# Mutating a minibinder against a Microvirgula DUF5666 protein

The surface this binder covers is mostly β-strand, with exposed tryptophans and small aliphatic side chains lying among charged and polar ones. It belongs to a DUF5666 domain-containing protein from Microvirgula, and the binder is a 92-residue minibinder.

Target sequence: MLLIAALAGGLALPAQALPPPQAGQLLNVGADAVVAVRLDAVRRDGPSWTIWATVDEVFRAPLRRGDVIQISGFGGDRAPQVGARLVVALERRGAWWSLPSQDQAFPDSPALRAALRRG

Starting binder: NLSPNEVEFEGGRKLVLPPSDDGPIVMPKRIPVKGKEELVAFAYMKKNGKEIKKAFVVPEDEPEPVEVSFDEVDPEDVKEFEEFVEAQLRAR

Co-folded model of the target and the binder:
Amino acid sequence: MLLIAALAGGLALPAQALPPPQAGQLLNVGADAVVAVRLDAVRRDGPSWTIWATVDEVFRAPLRRGDVIQISGFGGDRAPQVGARLVVALERRGAWWSLPSQDQAFPDSPALRAALRRG
Amino acid sequence: NLSPNEVEFEGGRKLVLPPSDDGPIVMPKRIPVKGKEELVAFAYMKKNGKEIKKAFVVPEDEPEPVEVSFDEVDPEDVKEFEEFVEAQLRAR
Repeated sequence: MLLIAALAGGLALPAQALPPPQAGQLLNVGADAVVAVRLDAVRRDGPSWTIWATVDEVFRAPLRRGDVIQISGFGGDRAPQVGARLVVALERRGAWWSLPSQDQAFPDSPALRAALRRG
Repeated sequence: NLSPNEVEFEGGRKLVLPPSDDGPIVMPKRIPVKGKEELVAFAYMKKNGKEIKKAFVVPEDEPEPVEVSFDEVDPEDVKEFEEFVEAQLRAR
């Protein structure tokens, strides 16, 4: 499913998108949620960071735009930047969520969101 | 440069919570307070067996969060917070 095809003729196939590779990474890890978020708050949580973020768009999950969710498991020595916009694939932890790997969080972009909508 | 009892919001604003033995449990939620939609941070702390529950409005147009009484918040949102705390404590 990796080719863009166009027919010269009476029937055009949809172009297979050349999505950012991050879209496949987010969709294929079996995550409980895939969402675009904006970070509202951050707290140091032992060796990691916990954030609260507002959901901007839902690609997978029983979540709604405007929901504020808690996400644990952000790594690194520096706090994630409040106000940052990210697309994340998350594991459900009861009433909150976790980021299982830093490879499941990417900067938001229109191309990434478009690829995730096609799905 | 955040201590374990601090929460940073947009604009570098910090909510400083009382100390707790195992870290605070915080639940932010966008809910009405006095008819205005606000970001509210509910917080639970436990220190030496003593439990403290607090709520703060984190307004976008003010420099610091402001504590509010649970009487100013819908009881259903307080119930949701209490259930969230119970779930978090169970997971510890």

In the starting model, the binder's first strand runs along target residues A41 to R43, its third strand crosses the target's W52 and D40, and its helix rests against the target's A95 and W96. All structures and binding outcomes here are computational predictions, and none has been measured. Each candidate carries one mutation and is compared with the template, the best design so far.

## 1. V7I

V7I, in the binder's first strand, ranks higher than the starting design. Valine lies against the target's R43, and isoleucine keeps that contact while also reaching W52. The extra methylene probably helps cover the indole without sacrificing a β-branched shape that suits a strand.

The surroundings adjust too. Binder F9 meets W52, binder P28 meets target V68, and the backbone hydrogen bond from binder V26 moves from W52 to target Q70, while binder P4 and P24 let go of R43. This candidate becomes the template.

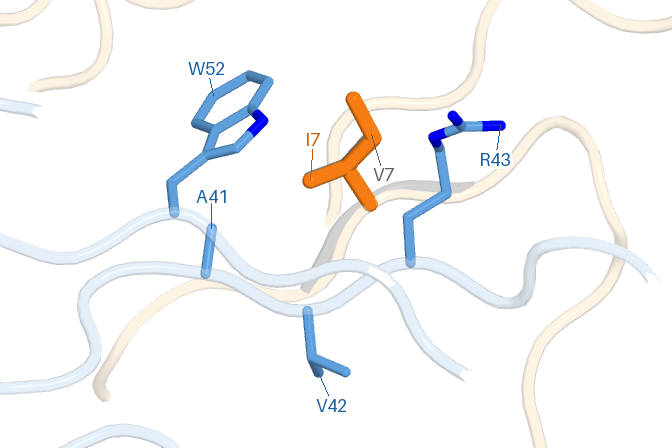
V7I beside target A41, V42, R43 and W52, with the old side chain gray, the new one orange and the target's residues blue. In every panel, a dashed line is a polar contact in that particular model; the text counts only contacts that most of the models share.

## 2. R30F

R30F, in the third strand, is predicted to impair binding severely. The template's arginine forms a salt bridge with target D40, hydrogen-bonds to T54 and leans on V68. Phenylalanine has neither the charge nor the donors for those polar partners, and only grazes the target's R38. Binder I7 and F9 also lose W52, suggesting that the arginine helps seat the neighbouring interface. R30 stays.

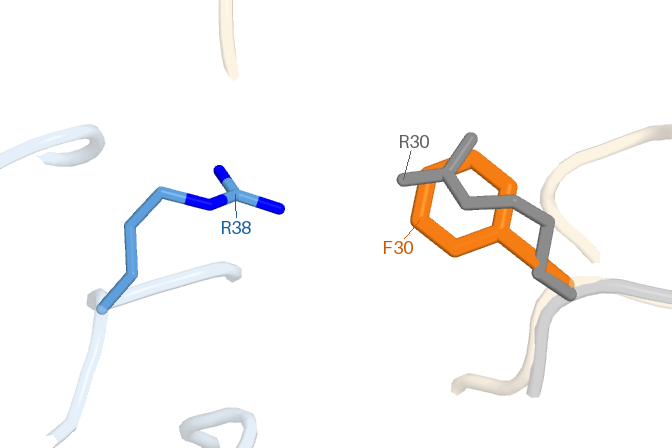
R30F near target R38, with the old binder superimposed on the new pose.

## 3. E8D

With E8D, in the first strand, the candidate comes out behind in the prediction. Both residues make the same main-chain hydrogen bond with target V42, and binder E10 even gains a contact with target V82, so the contacts do not explain the drop. Aspartate's poorer strand propensity may contribute. The template keeps E8.

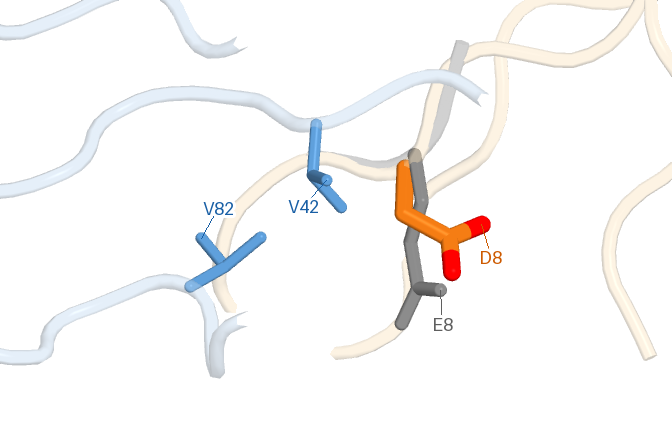
E8D with target V42 and V82.

## 4. Q88M

Q88M, on the helix, leaves the ranking essentially unchanged. Glutamine and methionine both lie against the target's W96. They are similar in length, and a more hydrophobic tip apparently adds little here, so Q88 is retained.

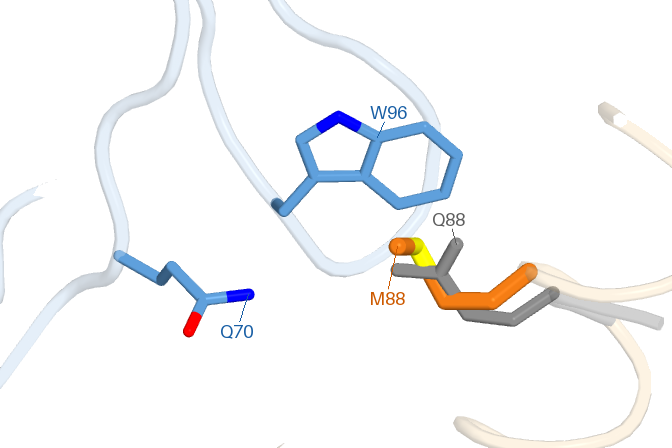
Q88M with target Q70 and W96.

## 5. R30M

R30M makes the design much less likely to bind, by the model. Methionine is long and flexible like arginine, yet it holds none of that residue's contacts with target D40, T54 and V68 and finds no lasting replacement. Binder I7 and F9 again come away from W52. With an aromatic and a flexible nonpolar substitute both faring so poorly, the charged, hydrogen-bonding guanidinium is probably what matters. The arginine remains.

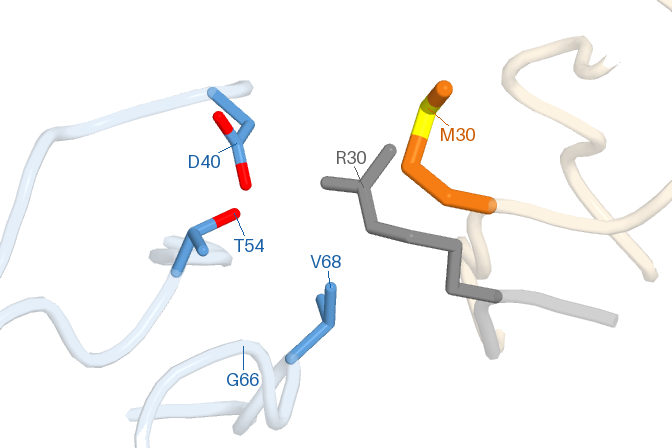
R30M with target D40, T54, G66 and V68.

## 6. P28M

P28M, in the third strand, ranks far higher than the template. Proline touches target W52, V68 and Q70, whereas methionine keeps W52, gives up the other two and reaches the target's A41. A flexible nonpolar chain plausibly fits better between the alanine and the indole, and removing proline may also relax the strand.

Binder P4 and P24 regain target R43. Meanwhile the binder's F9 and its own A41 lose W52, and V26 loses its hydrogen bond to target Q70, so the gain seems to reflect fit more than sheer extent of contact. V7I/P28M is now the template.

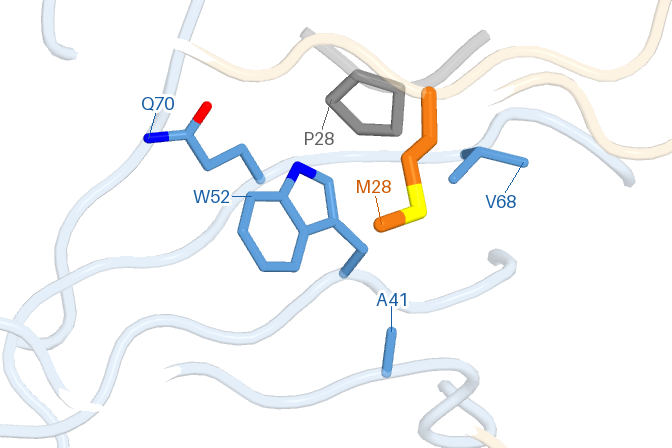
P28M among target A41, W52, V68 and Q70.

## 7. V66I

The loop mutation V66I makes no appreciable difference to the prediction. Neither valine nor isoleucine keeps any contact with the target, so the added carbon has nothing there to cover. The template is unchanged.

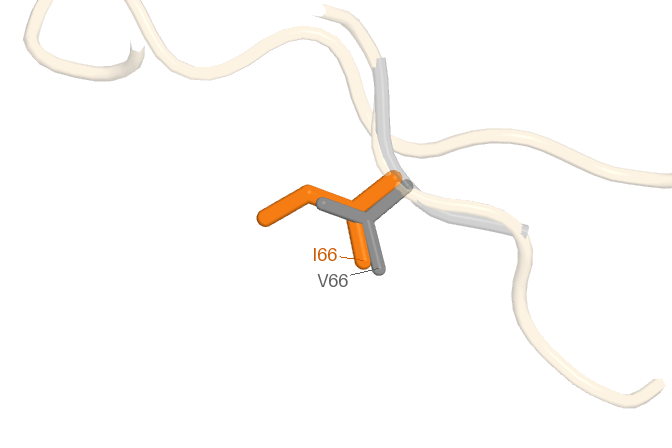
V66I, with no target residue close enough to be drawn.

## 8. F9I

F9I, in the first strand, ranks level with the template. Phenylalanine rests on the target's A41, while the smaller isoleucine only brushes D40, A41 and V82. New contacts from binder E10 to target V82 and from binder L39 to target D40 may compensate. The ring appears dispensable, though F9 is kept.

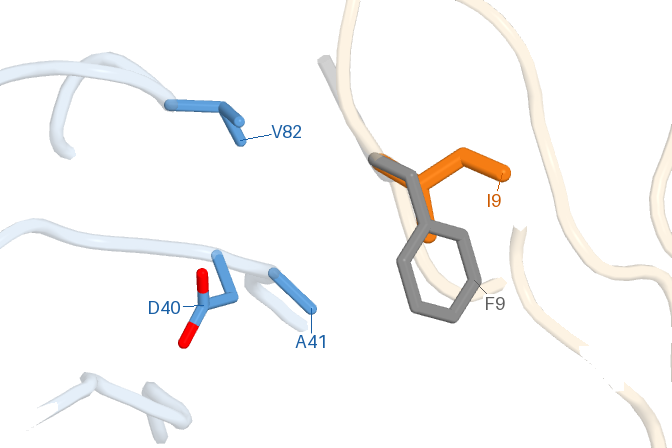
F9I with target D40, A41 and V82.

## 9. F84R

Making F84R on the helix is predicted neither to improve nor to impair binding. Phenylalanine touches target A95 and W96, and arginine keeps only A95, presumably through its aliphatic stem. This particular contact with W96 seems to count for little. The mutation is not carried forward.

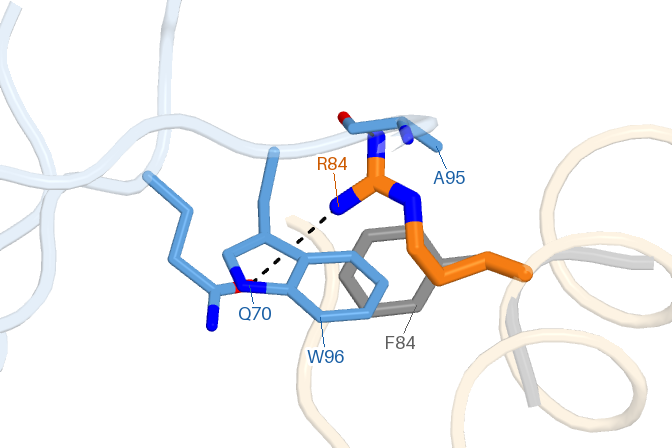
F84R with target Q70, A95 and W96.

## 10. K29I

K29I, in the third strand, comes out even with the template. Lysine only skims the target's V68, and isoleucine does the same. Although it sits between binder M28 and R30, this side chain probably points largely away from the target, as the alternating pattern of a strand would suggest. K29 stays.

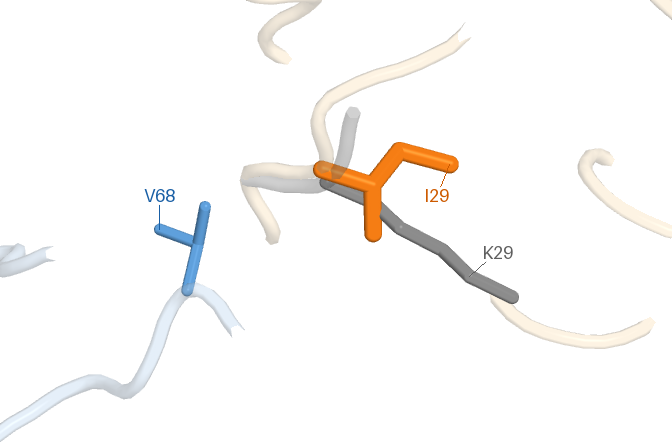
K29I near target V68.

## 11. E10K

The charge reversal E10K, in the first strand, ranks about the same. Glutamate's salt bridge with target R38 disappears, lysine makes only glancing contact with target D40 and V82, and binder R30 ends up near the like-charged R38. That the model tolerates all this suggests the salt bridge contributes little, perhaps because it is exposed to solvent. The template retains E10.

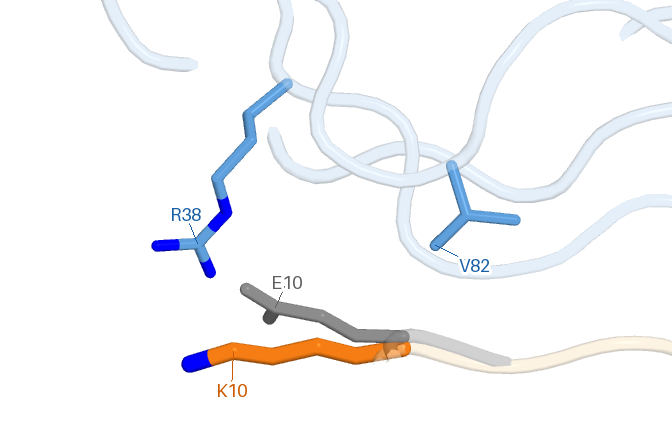
E10K with target R38 and V82.

## 12. L2A

By the model, L2A in the N-terminal loop is about as likely to bind as the template. Leucine lies on the target's V42, and alanine touches W49 instead. The terminus can probably settle in more than one way, making the larger side chain unnecessary. The mutation is set aside.

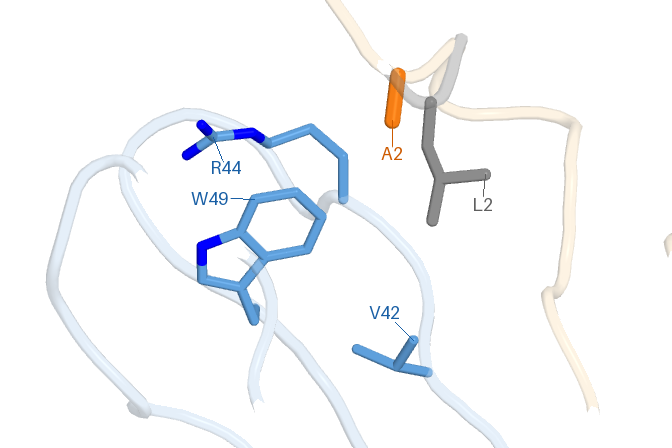
L2A with target V42, R44 and W49.

## 13. F84H

F84H has no real effect on the ranking. Histidine keeps the helix's contact with target A95, loses phenylalanine's contact with W96 and adds a hydrogen bond to Q70. The exchange may simply balance, but arginine was also neutral, so an undemanding position is the simpler reading. F84 remains.

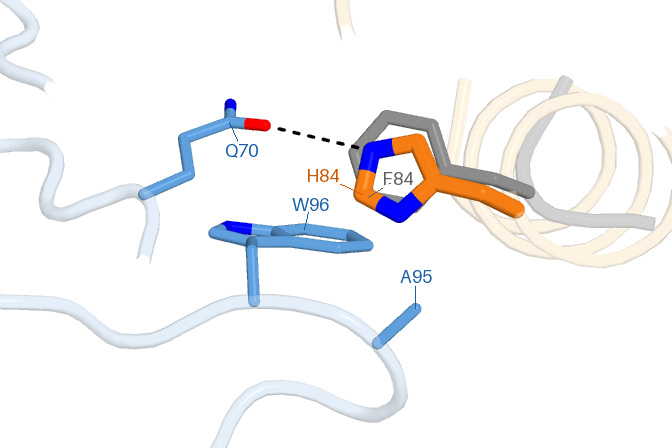
F84H with target Q70, A95 and W96.

## 14. I7L

I7L, in the first strand, finishes on a par with the template in the prediction. Leucine covers target R43 and W52 just as isoleucine does, although binder R30 slips off target V68. Since valine fell short of W52 in the starting design, reach probably matters more here than branching. I7 is kept.

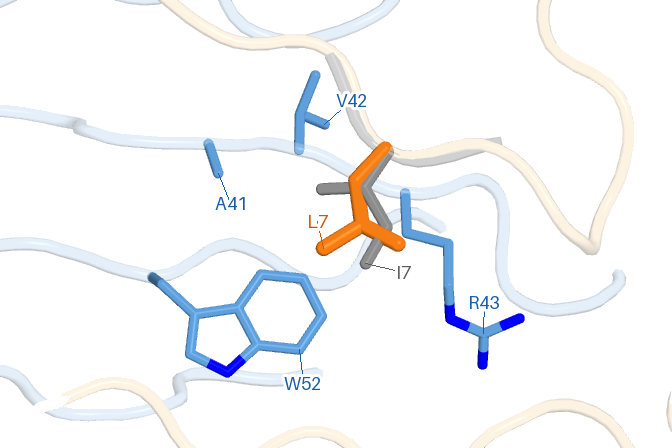
I7L with target A41, V42, R43 and W52.

## 15. P4E

P4E, in the N-terminal loop, leaves predicted binding much as it was. Glutamate preserves proline's backbone hydrogen bond to target R43, lies against R44 and hydrogen-bonds to the backbone of G46. Those additions may be offset by the cost of desolvating a carboxylate and loosening the loop. The proline stays.

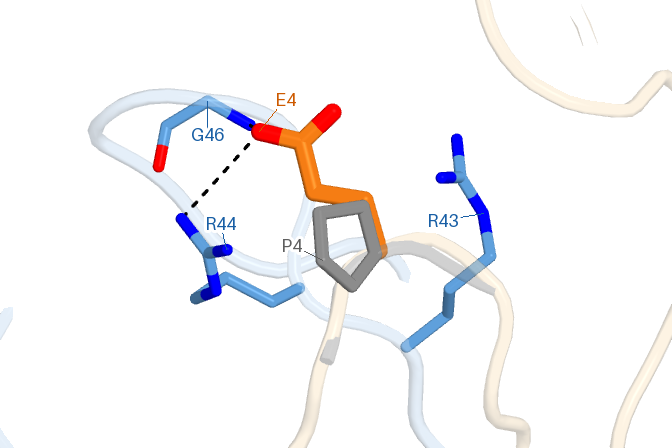
P4E with target R43, R44 and G46.

## 16. P24D

With P24D, in the loop before the third strand, the ranking holds steady. Proline's nonpolar contact with target R43 becomes a salt bridge. Elsewhere, binder L39 meets target D40 and binder A91 leaves target W96. The charges are complementary, but the pair may gain little over interacting with water. The template keeps P24.

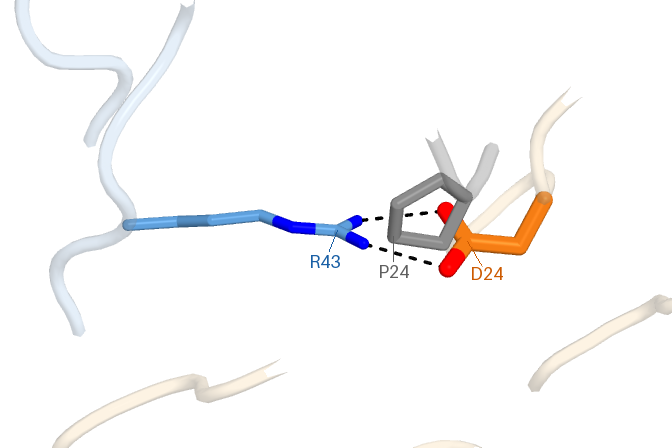
P24D beside target R43.

## 17. L2M

L2M comes out neither ahead nor behind in the prediction. Methionine retains leucine's contact with target V42 and extends to R43. As with alanine, the model seems indifferent to side-chain size at this end of the binder, and L2 is retained.

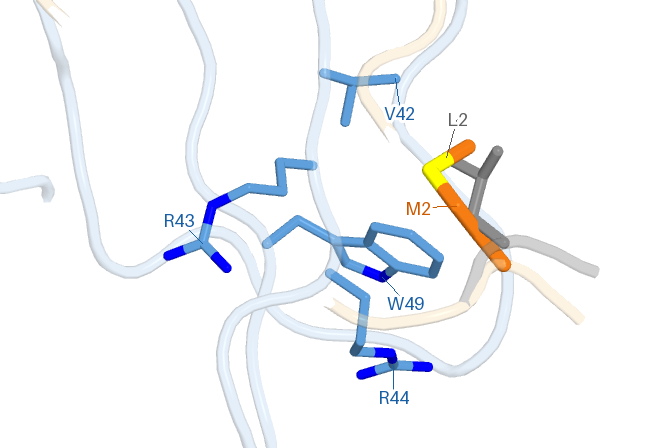
L2M with target V42, R43, R44 and W49.

## The resulting design

The best design overall is V7I/P28M, from candidate 6. It ranks far above the starting binder, and its interface is predicted with confidence.

Final binder: NLSPNEIEFEGGRKLVLPPSDDGPIVMMKRIPVKGKEELVAFAYMKKNGKEIKKAFVVPEDEPEPVEVSFDEVDPEDVKEFEEFVEAQLRAR

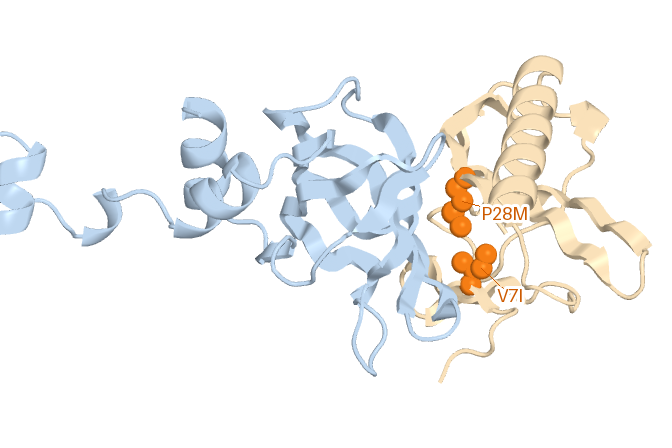
The whole final complex, with the target pale blue, the binder pale orange and the side chains that differ from the start shown as orange spheres.

## What the target wants from a binder

The predictions favor nonpolar cover for the target's W52 alongside a polar anchor at its D40. At binder position 7, they prefer an aliphatic side chain long enough to span target R43 and W52, with isoleucine and leucine serving equally. At position 28, they strongly prefer methionine to proline, lying against target A41 and W52. At position 30, they favor arginine, paired with target D40 and T54. Binder position 8 hydrogen-bonds through its backbone to target V42, and glutamate is preferred there for reasons the contacts leave open.

The helix over target A95 and W96 tolerates the substitutions tried at binder positions 84 and 88, as do binder positions 2, 4, 9, 10, 24, 29 and 66. Added polar contacts at 4, 24 and 84 bring no predicted gain. The changes to avoid, by the model, are shortening E8 to aspartate and, above all, trading R30 for a hydrophobic residue.